# Substitutions in a nanobody against a Leptospira PF04365 family protein

The target was a PF04365 family protein from Leptospira.

Target sequence: MNLLEDVFKRNIRITLERRRHFEEDHPEMFGQDEKIAECLSQPDQVRISKADSSVELFYKLFEATPVGRKYLCAVIKNRGEDLFLVTAYFTDKVKEGVVLYG

Starting nanobody, numbered sequentially along the chain: QVQLVESGGGSVQAGGSLRLSCAASGSLSDFLIVGWYRQAPGKQRELVAAIIAGVILDYADFVKGRFTISRDNAKNTVYLQMNSLKPEDTAVYYCKADVLGDRGDGDIYDYWGQGTQVTVSS

The predicted pose of the binder on its target:
């Protein structure tokens, strides 16, 4: 899957190379493509980093994951016409930032 | 084209502290992810800590607040402060950077340092 549409109707590029990297770093992310797609298209909230406004954080709470009830965080780099998934992982915490959605 | 050089490893007693440094030949602001991995003998290399997109700190569960990753952009250096060290922290620690390539195709390339040995004796 090369492109996913997000809540803002933007195309997010997801490469096999990036998927391999975050699955290696976060093995619990194996097989979680549907949750990533849902997090991008129907997030609970989207925040931008105060330190780098090109970095957007999509969060969605899932009641059941391989590691229990967790937020999924999808980290998006926005380069204008090229938006891509940098990484994804499960977390208990929503990072502070400027709220863009939700 | 990015070179990463680790330093600060060594031997320490359990409960002790070490600070690892990773000096980069490129600007840290160009790194998508930079972090530390470790590999103990007979085990797979595993994530210890990373700075994602310059702002998100990602720690492995085993760190449990004992390690802190940070960076100094003026020195192009990433640090791992390791406190309350345990014998199971004994490993070679590697710095890794994921950098967006300059070809315009959006490829991301990873670069690894040579590693620095950390030995924690009981």
């Amino acid at each position: 899957m090369n492109l996913l549409e997000d809540v803002f109707k933007r195309n997010i590029r997801i490469t096999l190379e990036r998927r391999r990297h975050f699955e290696e770093d976060h093995p619990e992310m194996f097989g979680q493509d549907e949750k990533i797609a849902e997090c991008l298209s129907q997030p609970d909230q989207v925040r931008i980093s105060k330190a780098d406004s090109s970095v957007e954080l999509f969060y969605k709470l899932f009641e059941a994951t391989p590691v229990g009830r967790k937020y999924l965080c999808a980290v998006i780099k926005n380069r204008g016409e090229d938006l891509f998934l940098v990484t994804a992982y499960f977390t208990d915490k929503v990072k502070e930032g400027v709220v863009l959605y939700g | 084209q990015v070179q990463l050089v680790e330093s600060g490893g060594g031997s320490v007693q359990a409960g002790g502290s070490l600070r690892l440094s990773c000096a980069a030949s490129g600007s840290l602001s160009d790194f998508l992810i930079v972090g530390w991995y470790r590999q103990a003998p007979g085990k797979q290399r595993e994530l210890v800590a990373a700075i994602i997109a310059g702002v998100i700190l990602d720690y492995a569960d085993f760190v449990k607040g004992r390690f802190t990753i940070s960076r100094d952009n003026a020195k192009n250096t990433v640090y791992l402060q390791m406190n309350s060290l345990k014998p199971e922290d004994t490993a070679v620690y590697y710095c890794k950077a994921d950098v967006l390539g300059d070809r315009g195709d959006g490829d991301i390339y990873d670069y690894w340092g040579q590693g620095t040995q950390v030995t924690v004796s009981s």

All structures and outcomes were computed from modelled interfaces rather than measured in the lab.

## L32F and I56F

Placing phenylalanines in the binder's CDR1 and CDR2 loops, L32F and I56F gave a poorer predicted binder than the starting design, which was the initial reference. Neither design settled reliably on the target, so contacts could not explain the difference.

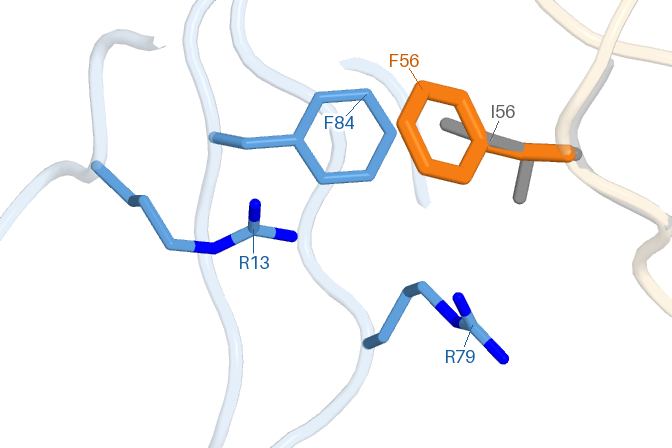
I56F near target Arg13, Arg79 and Phe84, with the old binder overlaid on the new pose (old side chain gray, new orange, target residues blue). Throughout, dashed lines are the polar contacts of just the one model drawn; the description keeps to bonds found in a majority of the models.

## L32G and D58S

With L32G in CDR1 and D58S in CDR2, the candidate underperformed the reference in silico. It gave up a hydrophobic side chain and a negative charge, but its placement was too uncertain to say which mattered.

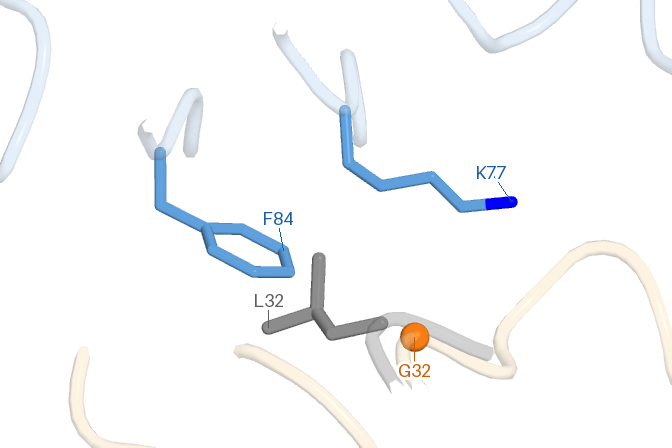
L32G near target Lys77 and Phe84, with the old binder overlaid on the new pose.

## L32F and I52F

Pairing L32F with I52F in CDR2 made binding less likely than for the reference, by the model. Both substitutions added aromatic bulk, yet no clear binding arrangement emerged to interpret.

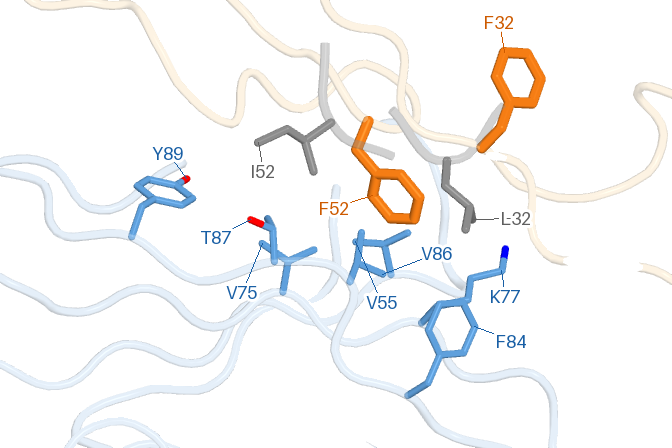
I52F and L32F among target Val75, Phe84, Val86 and Thr87.

## I56V and D58S

Shrinking two CDR2 side chains through I56V and D58S produced a poorer predicted binder. Again there were no dependable contacts to explain it, and the starting design remained the reference.

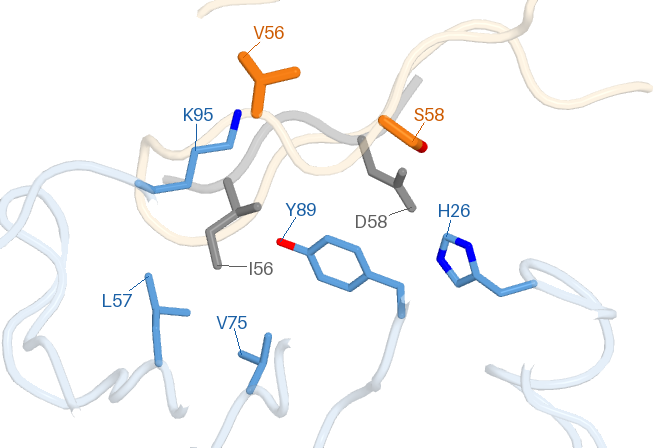
I56V and D58S beside target His26, Leu57, Val75 and Lys95.

## A53D and I108V

The candidate carrying A53D in CDR2 and I108V in CDR3 outperformed the reference in silico. Unlike the starting design, it took up a well-defined position. Binder Asp53 rested against target Val55 and Lys77 and formed a salt bridge with the lysine, despite lying near the target's negatively charged Asp52. Binder Val108 leaned on target Arg18, whose long side chain offers nonpolar surface as well as charge.

Either substitution could have been responsible, and both were carried forward in the new reference.

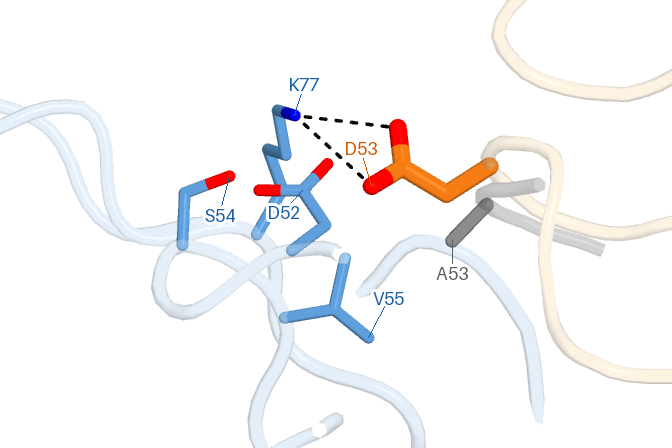
A53D beside target Asp52, Val55 and Lys77.

## V55I and K96Q

V55I in CDR2 with K96Q in CDR3 left the nanobody far less likely to bind than the reference, by the model. Binder Val55 had only grazed target Ser49 and Ala51, and binder Lys96 had brushed target His21. The candidate lost its defined placement, which such light contacts did not readily explain.

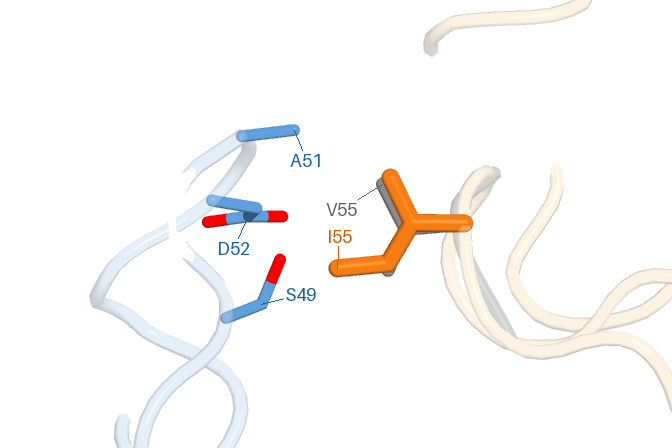
V55I overlaid on the reference pose, near target Ser49, Ala51 and Asp52.

## D98N and D110E

Two CDR3 substitutions, D98N and D110E, made a much poorer predicted binder. Binder Asp98 had formed a salt bridge with target Arg18, which neutral asparagine cannot reproduce. Binder Asp110 had sat near target Glu17, and glutamate kept that like charge. Losing the bridge was a plausible cause, though the new contacts could not be resolved.

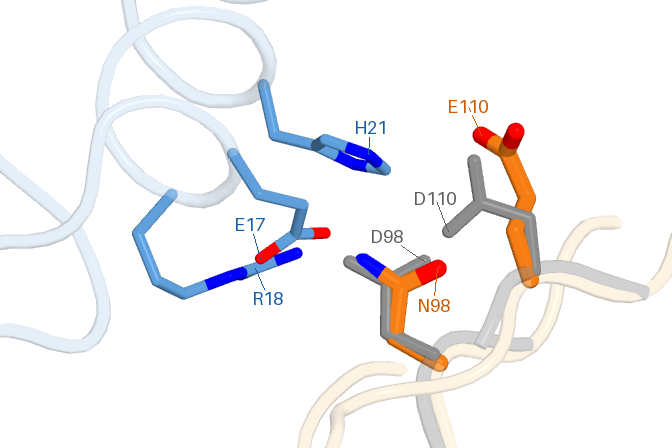
D98N and D110E overlaid on the reference pose, near target Glu17, Arg18 and His21.

## L100V and G106S

In silico, L100V with G106S, both in CDR3, underperformed the reference. Binder Leu100 had lain against target Phe84, while binder Gly106 had skimmed target Arg13 and Arg79. The shorter valine may have reached the aromatic ring less well, but the candidate's position was too uncertain to tell.

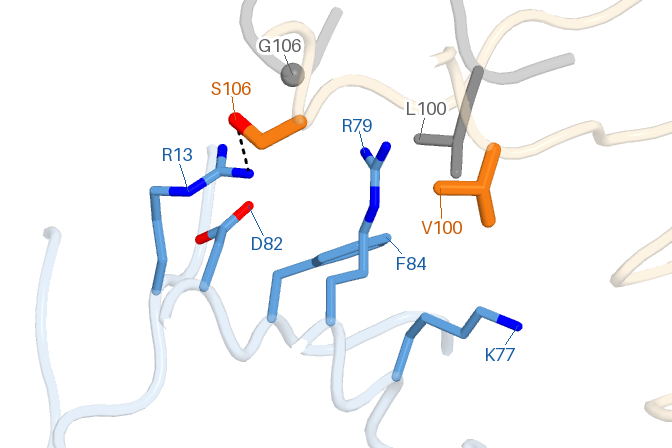
L100V and G106S near target Arg13, Arg79 and Phe84.

## D53S and L100R

Binding became far less likely, by the model, with D53S and L100R, and no reliable arrangement remained. Serine gave up Asp53's salt bridge to target Lys77 while offering little packing surface in return. Arginine put a charge where leucine had met target Phe84. Either could have hurt.

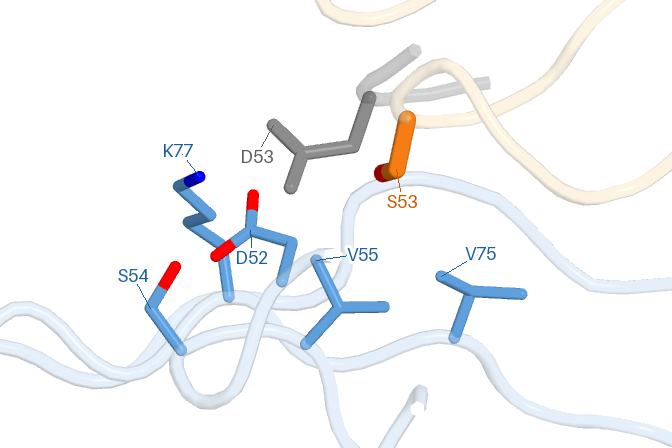
D53S near target Asp52, Val55 and Lys77.

## L100Y and V108L

Enlarging two CDR3 side chains with L100Y and V108L yielded a much poorer predicted binder. The old residues had nestled against target Phe84 and Arg18, respectively. Tyrosine's hydroxyl or leucine's different branching may have fitted badly, although there were no trustworthy new contacts to check.

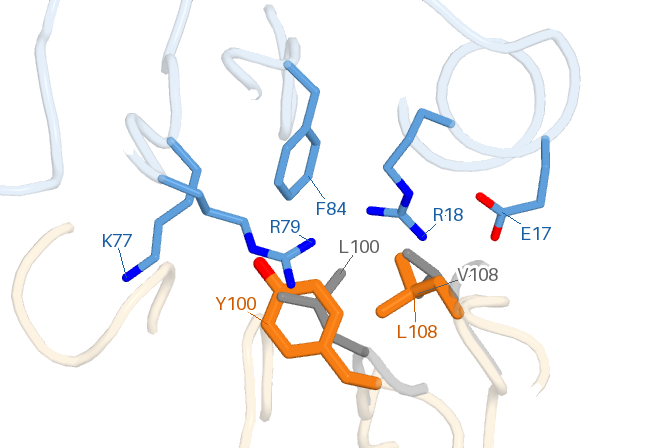
L100Y and V108L overlaid on the reference pose, near target Arg18, Arg79 and Phe84.

## D58F and V108W

D58F combined with V108W underperformed the reference by a wide margin in silico. Phenylalanine could not keep binder Asp58's hydrogen bond to target His26, and tryptophan may have been too bulky for valine's place beside target Arg18. The model could no longer place the nanobody with confidence.

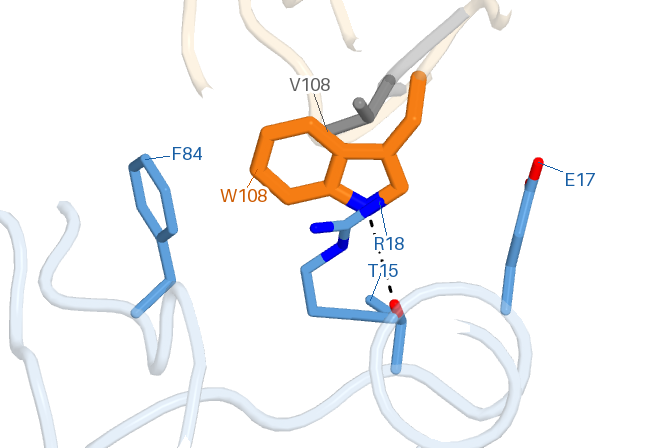
V108W near target Thr15, Glu17, Arg18 and Phe84.

## D58Y and R103E

A much poorer predicted binder resulted from D58Y and the CDR3 charge reversal R103E. Its placement was unresolved. Binder Arg103 had held no lasting contact with the target, so suspicion fell on disrupting Asp58's hydrogen bond to target His26, although the added effect of reversing a charge could not be excluded.

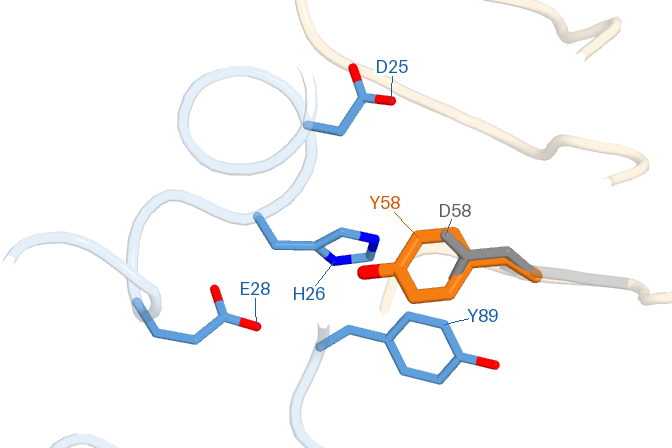
D58Y overlaid on the reference pose, near target Asp25, His26 and Tyr89.

## D53P and V108R

By the model, the candidate with D53P and V108R was far less likely to bind than the reference, and it found no convincing position. Proline removed the salt bridge to target Lys77 and may have strained the CDR2 backbone. Arginine could have been repelled by target Arg18, where valine had rested.

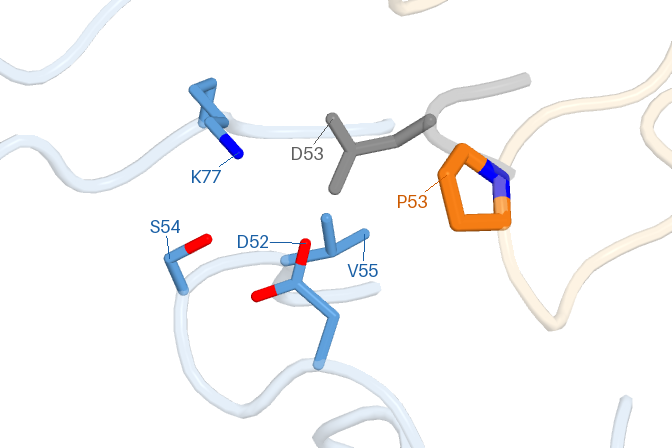
D53P overlaid on the reference pose, near target Asp52, Val55 and Lys77.

## D53H and L57V

The CDR2 pair D53H and L57V greatly underperformed in silico. Binder Leu57 had made only glancing contact with target Lys95, so the likelier problem was histidine's polar ring replacing aspartate against target Val55 and Lys77. Without a dependable complex, that remained an inference.

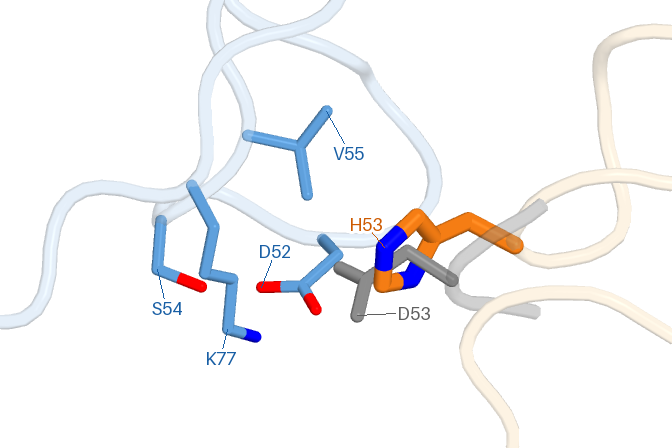
D53H near target Asp52, Val55 and Lys77.

## D53K and R103K

Introducing two lysines, D53K and R103K, gave a far poorer predicted binder with no settled placement. The substitution at 103 preserved the charge of a residue lacking a steady partner. The one at 53 may have turned attraction to target Lys77 into repulsion.

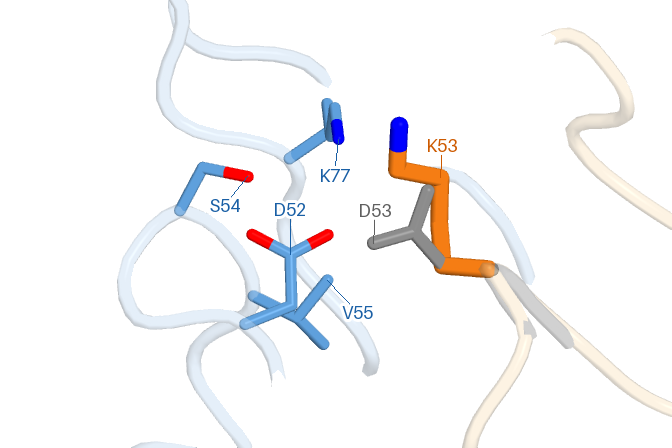
D53K overlaid on the reference pose, near target Asp52, Val55 and Lys77.

## L32E and D53E

With L32E and D53E, the model rated binding far less likely than for the reference. Binder Leu32 had sat against target Phe84 and Val86, a hydrophobic surface ill suited to a carboxylate. Glu53 kept aspartate's charge, but its extra length may have fitted poorly beside target Asp52 and Lys77. The new contacts were too uncertain to decide.

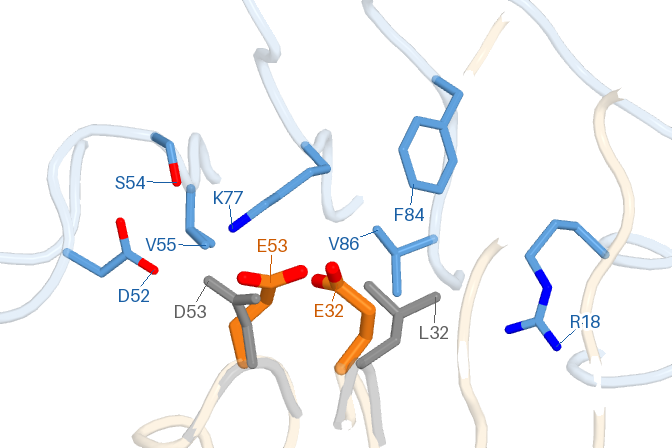
D53E and L32E overlaid on the reference pose, near target Asp52, Lys77, Phe84 and Val86.

## D53I and V55G

D53I and V55G, both in CDR2, greatly outperformed the reference in silico. Binder Ile53 gave up the salt bridge but kept the packing against target Val55 and Lys77, reached Val86 too, and removed the like-charge pairing with Asp52. This suggested that a branched hydrocarbon suited the largely nonpolar patch, despite the nearby lysine.

Where binder Val55 had only grazed the surface, Gly55 made a backbone hydrogen bond to target Lys95, and neighbouring Gly54 gained one to target Ser49. Glycine's flexibility may have let the loop settle closer. Binder Asp110 also no longer sat near target Glu17. The two substitutions shared the credit, and both entered the reference.

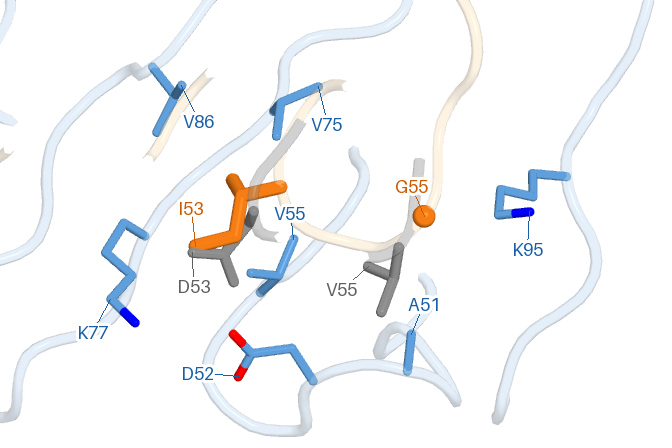
D53I and V55G among target Asp52, Val55, Lys77, Val86 and Lys95.

## L100W and G106D

L100W and G106D in CDR3 made a better predicted binder than the updated reference. Binder Trp100 lay against target Arg79 and Phe84, as leucine had in that reference, but offered a broad ring suited to both arginine and aromatic neighbours. Binder Asp106 kept glycine's backbone hydrogen bond to target Arg13 and added a salt bridge to Arg79, though it came near the target's acidic Asp82.

Meanwhile, binder Val108 traded target Glu17 and Arg18 for Phe84, which binder Leu32 no longer pressed against. Neither substitution was tested alone, and both were kept.

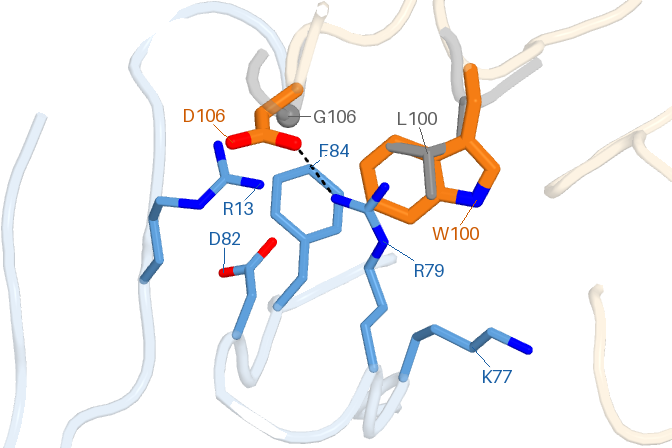
L100W and G106D among target Arg13, Arg79, Asp82 and Phe84.

## The design with A53I, V55G, L100W, G106D and I108V

That candidate was the best overall, with a confidently modelled interface, and was a far better predicted binder than the starting nanobody.

Final sequence: QVQLVESGGGSVQAGGSLRLSCAASGSLSDFLIVGWYRQAPGKQRELVAAIIIGGILDYADFVKGRFTISRDNAKNTVYLQMNSLKPEDTAVYYCKADVWGDRGDDDVYDYWGQGTQVTVSS

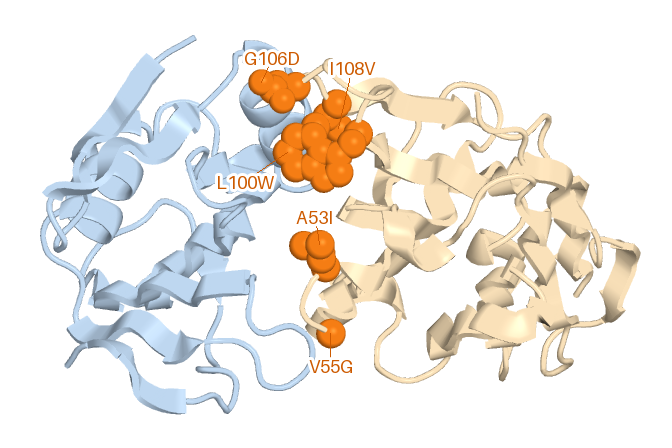
The final complex, with the target pale blue, the binder pale orange and side chains that differ from the start as orange spheres.

## What the predictions favored

The predictions favored hydrophobic binder side chains over the target's strands: Ile53 against target Val55, Lys77 and Val86, Leu32 and Ile33 against Val86, Ile52 against Thr87, and Ile56 against Leu57, Val75 and Lys95. Binder glycines at 54 and 55 added backbone hydrogen bonds. In CDR3, the preferred combination was a large Trp100, a compact Val108 and an acidic Asp106 around target Arg79 and Phe84.

The target's helical region was met by polar binder residues: Asp98 paired with target Arg18, Asp98 and Lys96 hydrogen-bonded to His21, framework Tyr37 to Asp25, and Asp58 to the adjoining His26.

By the model, the things to avoid were replacing the aspartates at binder positions 58 and 98, putting charges at 32, 100 or 108, and enlarging 108. At 53, aspartate was workable and isoleucine did best, while serine, proline, histidine, lysine and glutamate all appeared in much poorer predicted binders. Because substitutions always came in pairs, each single-position preference remained an inference.